# Variants of an antibody Fv designed against antitoxin HipB

The binder covers a surface of antitoxin HipB, from Alteromonadales, made mainly of one face of a helix, the short turn after it and the start of the next helix. The helix face mixes lysines with leucine and threonine, and the turn exposes backbone groups for hydrogen bonding. All structures and binding effects described here are inferred by computation, and none has been observed experimentally.

Target sequence: MQPALKIIGLNIKLARTKSGFSQAELADKLSVEQSYISRVESGSVAASCERIYEIIHLLGCKASDIFPESKEVETQFNRTEQ

Starting antibody Fv: VH: QVQLVQSGAEVKKPGASVKVSCKASGYTFTDYAIHWVRQAPGQGLEWMGYIIPKDGATKYHQNFKDRVTMTRDTSISTAYMELSRLRSDDTAVYYCARPLGVGTGLLIFLYWGQGTTVTVSS VL: DIVMSQSPSSLSASVGDRVTITCKSSQSLLETEVNFNWLAWYQQKPGKSPKLLIYWASDRASGVPDRFSGSGSGTDFTLTISSLQPEDFATYYCQQDYNGATFGQGTKLEIK

Folding the sequences together gives this model.
Amino acid sequence: MQPALKIIGLNIKLARTKSGFSQAELADKLSVEQSYISRVESGSVAASCERIYEIIHLLGCKASDIFPESKEVETQFNRTEQ
Amino acid sequence: QVQLVQSGAEVKKPGASVKVSCKASGYTFTDYAIHWVRQAPGQGLEWMGYIIPKDGATKYHQNFKDRVTMTRDTSISTAYMELSRLRSDDTAVYYCARPLGVGTGLLIFLYWGQGTTVTVSS
Amino acid sequence: DIVMSQSPSSLSASVGDRVTITCKSSQSLLETEVNFNWLAWYQQKPGKSPKLLIYWASDRASGVPDRFSGSGSGTDFTLTISSLQPEDFATYYCQQDYNGATFGQGTKLEIK
């Protein structure tokens, strides 16, 4: 699981929960399965940027609520092959 | 610019029913739940339930579920709350309220109607 | 229902005072996985509708002066007015949104 996907997923979960949406309710609005929302929130699946902006619109939050600052995820892209 | 405008004060006898209206403007009526909250004289606030205008689904607090009916008319952006078998302790100001956001689990009330005074006396 | 208990019931203070009002819930309001609390504060003046001040325990609603702040987590929450103004004399309610909605009984803030 990539750190960036895990952070984005948790931020989507936070924004969804604060907005009062269940996973089922959000999935219905997006015309996807609830299991897709669950996997996105856990970081198991990478949502497209277009999908993430659709979520931002539905939840009425900001892109900065979902996408971490680059330095928060830069260690994922550091060369750590040992 | 968001407004919730309620119907006028009502005086009722015990055993009667009252129906309060709440007309919404300044936003897409079908996107947000409408909640009802009452306040007896000199007392705190009591949540009664909500209606989802898009499909008419409702959720009522246990204390009211046998006596309250919430409805809406989407063509005029209006929600209604009807309370039956009125008692003197139903005397209160009744508010409609709109939540901060669109999710049905969000019961944080940003916009409120002006309130409708219902007096139940013999 | 989750019971919300406020203290004090009433309080007298002067303009410029720092005021704290507390609210206690019978159950935790913390959404643990995402770490926020389902707690709001409202102000109500006589003859007027409630006005949202604070939500998610500490977020100020738009247009609310920064002298109002909320704090706390779990079961214990505080509303603070850092420098009381004449327009702040009102009744204040806490409200949980964890399961349904329940309000505290209110704290009436009066001019001394």

Binder residues carry the prefix H: for the heavy chain or L: for the light chain, and target residues have no prefix. Numbering is sequential along each chain.

In the starting design, CDR-L1 and CDR-L2 lie against Lys13, Leu14, Thr17 and Lys18 of the helix. CDR-H3 follows the turn through Ser19, Gly20 and Phe21 and reaches Glu25. Each round makes one change to the baseline, the best design so far, and is compared with it.

## Round 1: H:Thr104Tyr

H:Thr104, in CDR-H3, shares a backbone hydrogen bond with Gly20. It also rests against Glu25 and hydrogen bonds to it through both backbone and side chain. With tyrosine here, predicted affinity is lower, and threonine stays. The variant has no reliable pose, so its contacts are unknown, but the long phenol side chain may not fit where the short threonine meets Glu25.

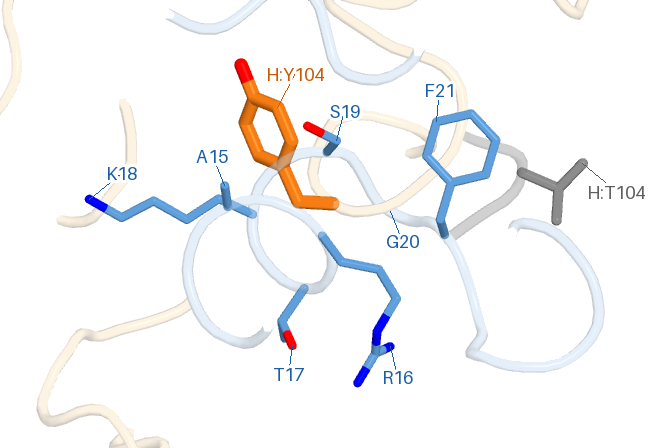
H:Thr104Tyr laid onto the baseline pose, with the old side chain gray, the new one orange and target residues Ala15 to Phe21 blue. Only one of the repeated predictions is pictured each time, with dashes for its possible hydrogen bonds; the text counts only contacts that most of the models share.

## Round 2: H:Thr104Ser

Serine removes the methyl group of H:Thr104 and keeps the hydroxyl that bonds to Glu25. Predicted affinity is about the same, and the baseline stands. Serine holds the backbone bond to Gly20 and the side-chain bond to Glu25 but loses the other Glu25 contacts, suggesting that the methyl contributes little.

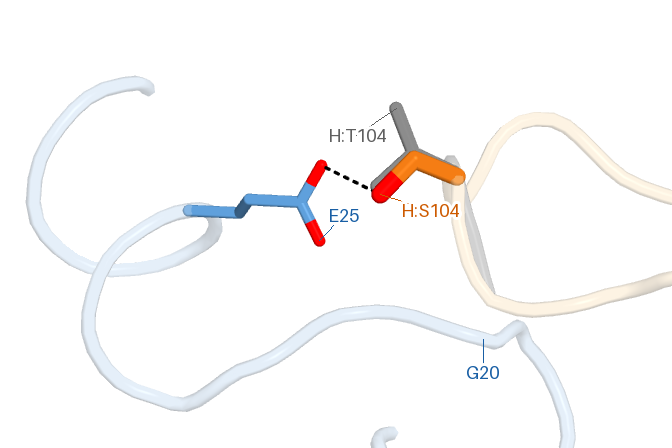
H:Thr104Ser beside target Gly20 and Glu25.

## Round 3: H:Gly105Arg

This change adds a long, positive side chain to H:Gly105, whose backbone bonds to that of Gly20. By the model, the variant is about as likely to bind as the baseline, and it is not carried forward. Arginine keeps the bond and leans on Gly20, while L:Trp38 loses its packing against Lys18. There appears to be room for a side chain, without net benefit.

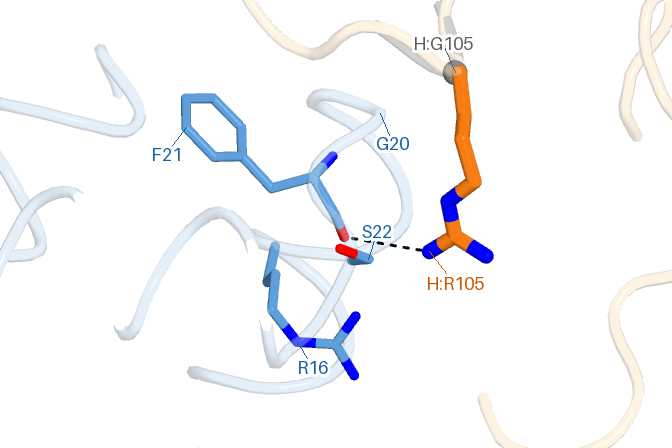
H:Gly105Arg with target Arg16, Gly20, Phe21 and Ser22.

## Round 4: H:Val102Lys

Lysine replaces H:Val102, a CDR-H3 residue that sits against Phe21. Predicted affinity is higher, and the variant becomes the baseline. Lysine also touches Phe21 and gains no salt bridge, so the contacts alone do not explain the result. Its methylene groups may cover the ring while its charge suits the nearby helix end around His57 and Leu58.

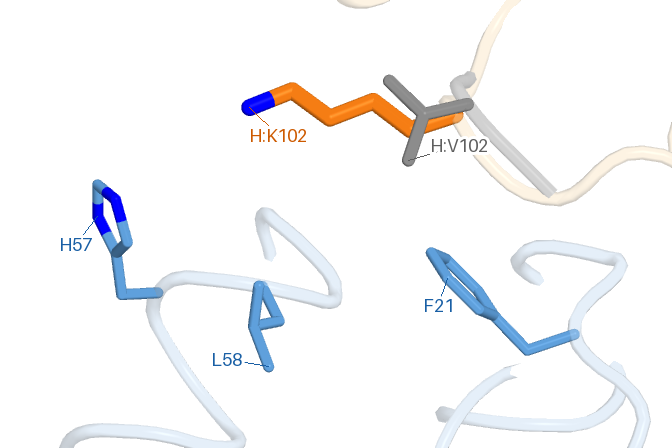
H:Val102Lys near target Phe21, His57 and Leu58.

## Round 5: L:Glu31Tyr

L:Glu31, in CDR-L1, lies against Thr17 and here becomes tyrosine. The variant is much less likely to bind, by the model, and glutamate is retained. No dependable placement on the target emerges. The ring may crowd the helix face, or the lost negative charge may matter beside this lysine-rich surface.

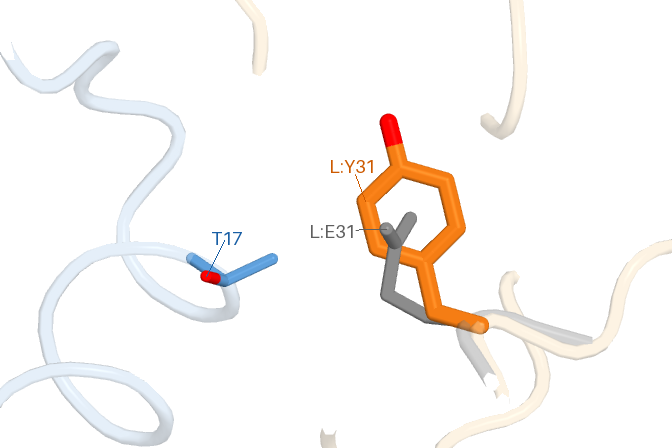
L:Glu31Tyr laid onto the baseline pose beside target Thr17.

## Round 6: H:Thr104His

Histidine puts a polar ring in place of H:Thr104, the partner of Gly20 and Glu25. Predicted affinity is essentially unchanged, so threonine remains. Histidine reproduces the hydrogen bonds and the packing against Glu25. A larger side chain thus seems acceptable when it can still bond to that carboxylate.

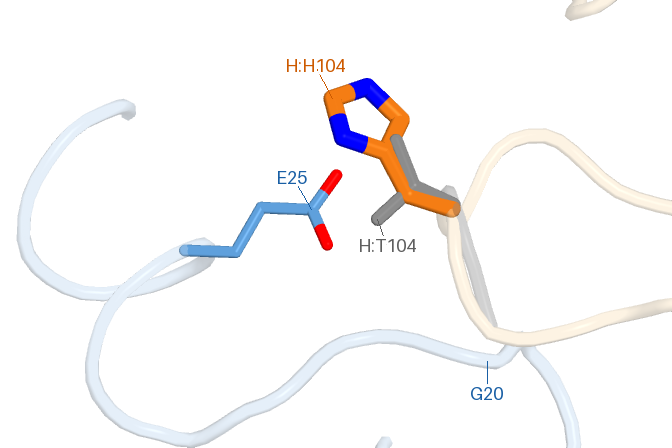
H:Thr104His with target Gly20 and Glu25.

## Round 7: H:Gly103Ala

Alanine adds a methyl group to H:Gly103, which pairs backbone to backbone with Ser19. Predicted affinity is much lower, and the change is dropped. The model cannot place the variant with confidence. So large an effect from one methyl suggests that CDR-H3 fits very closely here, or needs a backbone shape that glycine adopts most easily.

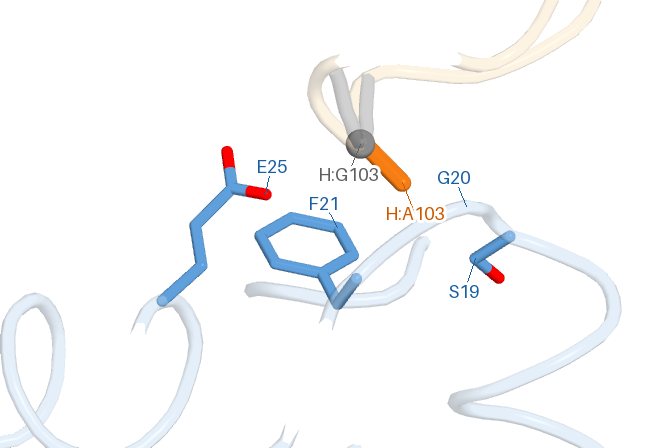
H:Gly103Ala laid onto the baseline pose, with target Ser19, Gly20, Phe21 and Glu25.

## Round 8: H:Gly103Ser

The same glycine, with its backbone bond to Ser19, now becomes a small polar residue. By the model, the serine variant is far less likely to bind, and the baseline holds. Its pose is uncertain. A hydroxyl apparently cannot offset the cost of having a side chain here.

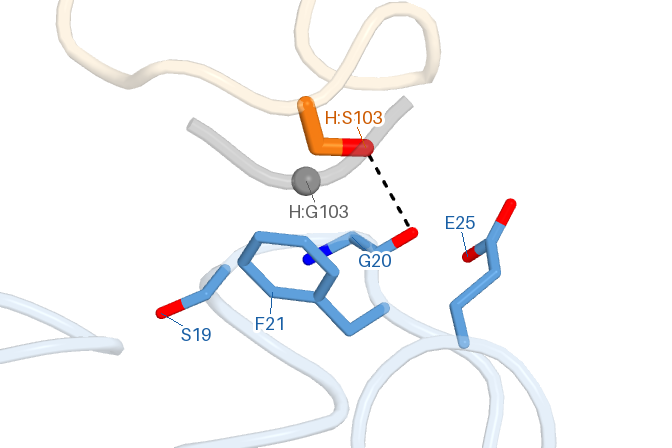
H:Gly103Ser near target Ser19, Gly20, Phe21 and Glu25.

## Round 9: H:Leu106Asn

H:Leu106, in CDR-H3, rests on Ser19 and is exchanged for asparagine, which is similar in size but polar. This variant is more likely to bind, by the model, and the change joins H:Val102Lys in the baseline. Asparagine hydrogen bonds to the backbone of Lys18. Its amide probably satisfies an exposed carbonyl at the end of the helix, which a leucine side chain cannot do.

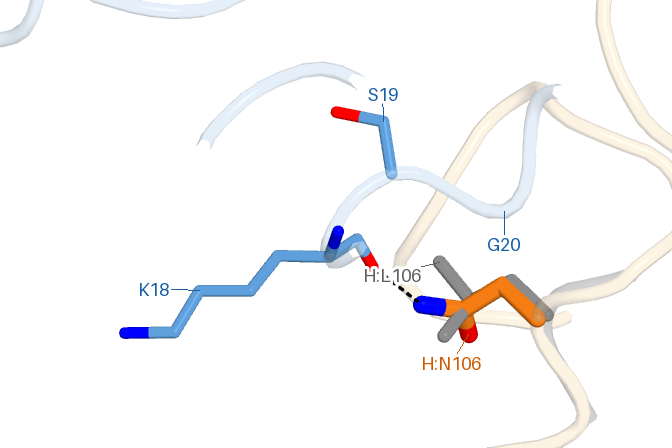
H:Leu106Asn beside target Lys18, Ser19 and Gly20.

## Round 10: L:Trp56Gln

Glutamine replaces L:Trp56, the CDR-L2 residue that lies against Lys18. Predicted affinity is far lower, and tryptophan stays. The variant yields no trustworthy pose. A broad indole ring can cover a lysine's hydrocarbon stem and attract its charge, and glutamine is probably a poor substitute in both respects.

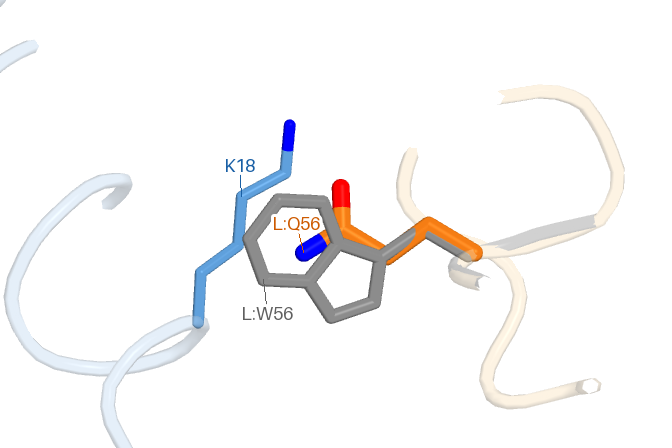
L:Trp56Gln laid onto the baseline pose next to target Lys18.

## Round 11: H:Lys102Thr

H:Lys102, which contacts Phe21, becomes the short, neutral threonine. The result is lower predicted affinity, so lysine is kept. Threonine still touches Phe21, leaving the contacts no guide to the difference. Length or positive charge may be what lysine adds.

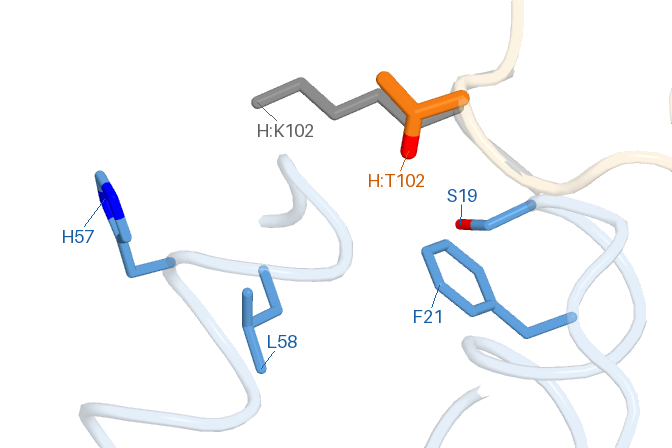
H:Lys102Thr with target Ser19, Phe21, His57 and Leu58.

## Round 12: H:Thr104Ser

Serine again replaces H:Thr104 at Gly20 and Glu25, now with H:Lys102 and H:Asn106 present. The model finds binding about equally likely, and the baseline is unchanged. Serine keeps the hydrogen bonds but not the packing against Glu25, while H:Asn106 gains contact with Ser19. The methyl again looks dispensable.

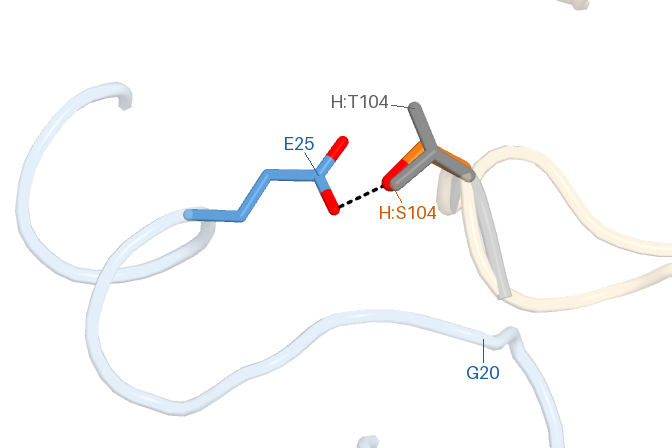
H:Thr104Ser next to target Gly20 and Glu25.

## Round 13: H:Gly103Leu

Leucine brings a bulky hydrophobic group to H:Gly103, the backbone partner of Ser19. Predicted affinity is much lower, and glycine remains. No reliable complex is obtained. As with alanine and serine, crowding or backbone strain is the likely cause.

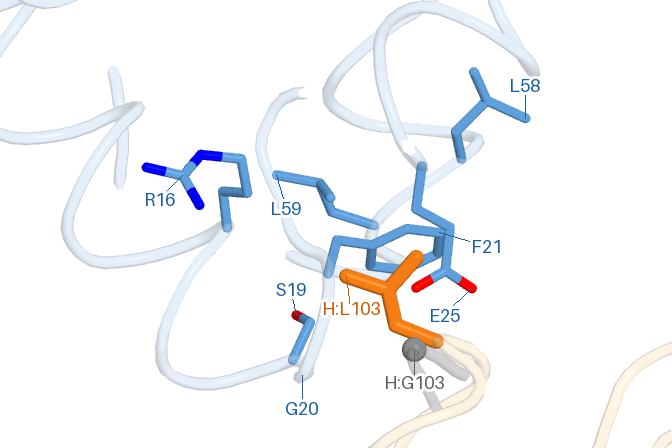
H:Gly103Leu laid onto the baseline pose, among target residues including Ser19, Gly20, Phe21, Glu25 and Leu58.

## Round 14: H:Lys102Glu

Glutamate reverses the charge of H:Lys102, which lies against Phe21. By the model, this variant is much less likely to bind, and it is set aside. The Phe21 contact persists, so its loss is not the cause. Lysine fares better than the neutral valine and threonine and far better than glutamate, which suggests a preference for positive charge even with Lys29 in the vicinity.

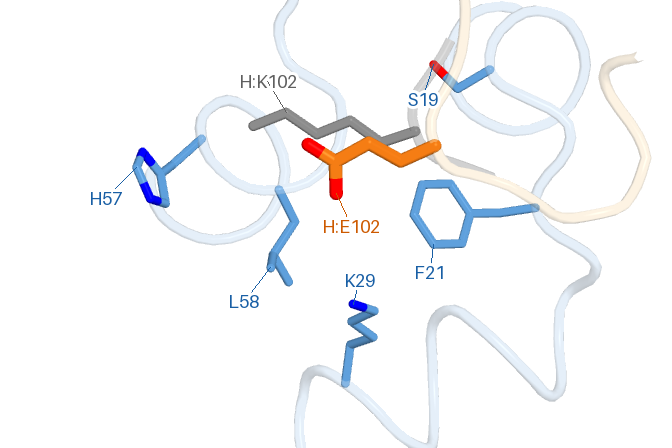
H:Lys102Glu with target Ser19, Phe21, Lys29, His57 and Leu58.

## Round 15: H:Gly101Thr

H:Gly101, in CDR-H3, only grazes Ser19 and here becomes threonine. Predicted affinity is lower, and the baseline keeps glycine. Threonine presses against Ser19 and hydrogen bonds to its backbone, so the new contacts do not account for the loss. A branched side chain may strain the loop by more than those contacts repay.

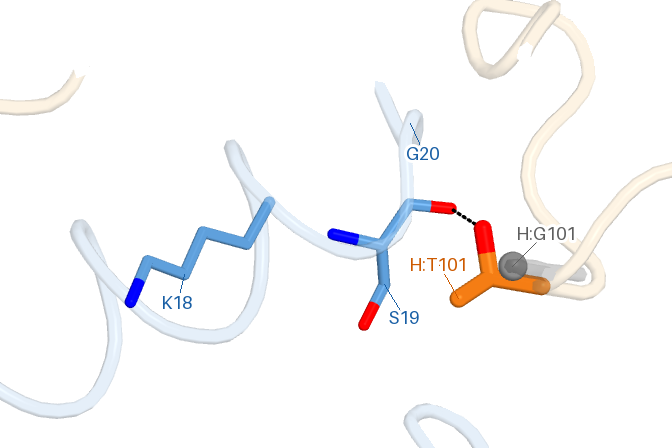
H:Gly101Thr beside target Lys18, Ser19 and Gly20.

## Round 16: H:Thr104Ile

Isoleucine keeps the branched shape of H:Thr104 but lacks the hydroxyl that bonds to Glu25. The variant is less likely to bind, by the model, and is not adopted. The backbone bond to Gly20 survives, but the Glu25 contacts disappear. Taken with serine and histidine, this points to the value of a well-placed hydrogen bond donor.

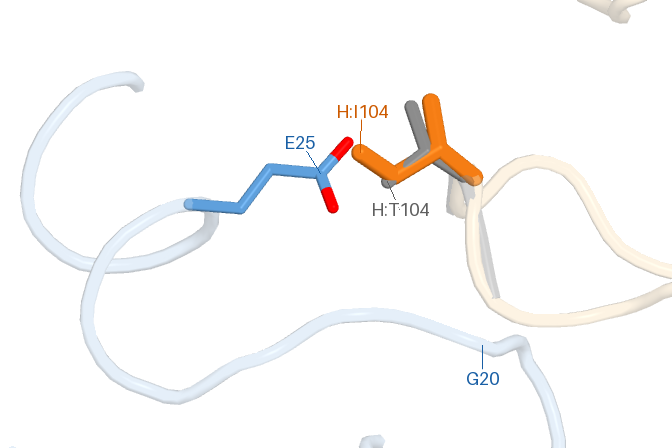
H:Thr104Ile near target Gly20 and Glu25.

## Round 17: L:Asp97Ala

Alanine replaces L:Asp97, a CDR-L3 residue with no consistent contact with the target. Predicted affinity is higher, and the change enters the baseline. Alanine makes no consistent contact either, so the interface offers no direct explanation. Removing a carboxylate may help the neighboring loops settle into their binding shape.

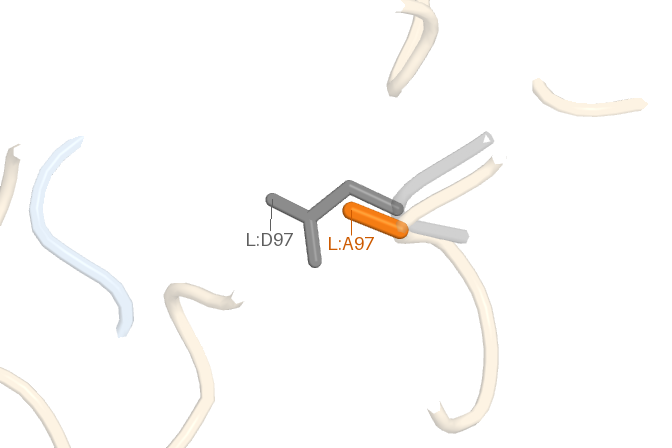
L:Asp97Ala, with no target residue close enough to be drawn.

## The combined design: H:Val102Lys/H:Leu106Asn/L:Asp97Ala

The best design overall carries these three changes. Its predicted affinity is much higher than that of the starting design, and its interface is modelled with confidence.

Final sequence: VH: QVQLVQSGAEVKKPGASVKVSCKASGYTFTDYAIHWVRQAPGQGLEWMGYIIPKDGATKYHQNFKDRVTMTRDTSISTAYMELSRLRSDDTAVYYCARPLGKGTGNLIFLYWGQGTTVTVSS VL: DIVMSQSPSSLSASVGDRVTITCKSSQSLLETEVNFNWLAWYQQKPGKSPKLLIYWASDRASGVPDRFSGSGSGTDFTLTISSLQPEDFATYYCQQAYNGATFGQGTKLEIK

The light chain keeps its starting contacts with the helix. H:Lys102 touches Phe21 and also shares a backbone hydrogen bond with Ser19, while H:Asn106 bonds to the Lys18 backbone and rests on Ser19. H:Lys54 remains near the like charge of Lys29, a pairing that no round tests.

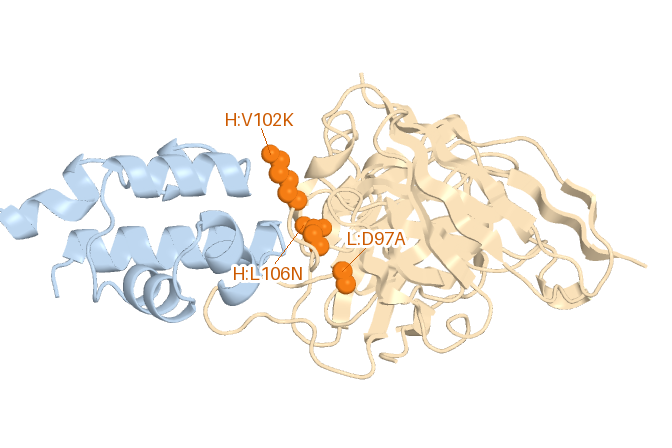
The whole final complex, with the target pale blue, the binder pale orange and the side chains that differ from the start as orange spheres.

## What this surface of HipB wants from a binder

Along the target's turn, the predictions favor a close-fitting CDR-H3 whose backbone bonds to Ser19 and Gly20, with glycine at H:101 and especially H:103. They favor a long, positive side chain at H:102 beside Phe21, and an amide at H:106 for the Lys18 backbone. At H:104, threonine, serine and histidine serve about equally as partners for Glu25, and H:105 tolerates arginine without gain.

On the helix, the predictions favor keeping L:Trp56 against Lys18 and L:Glu31 against Thr17. The modelled interface also includes a salt bridge from L:Glu33 to Lys13 and hydrophobic packing by L:Val34, L:Phe36 and L:Trp38, though none of these is varied. Away from the contact surface, alanine is preferred to aspartate at L:97.

The largest predicted penalties come from a side chain at H:103, a negative charge at H:102, tyrosine at L:31 and glutamine at L:56. Tyrosine or isoleucine at H:104 and threonine at H:101 or H:102 are also disfavored, in the case of H:101 despite added contacts.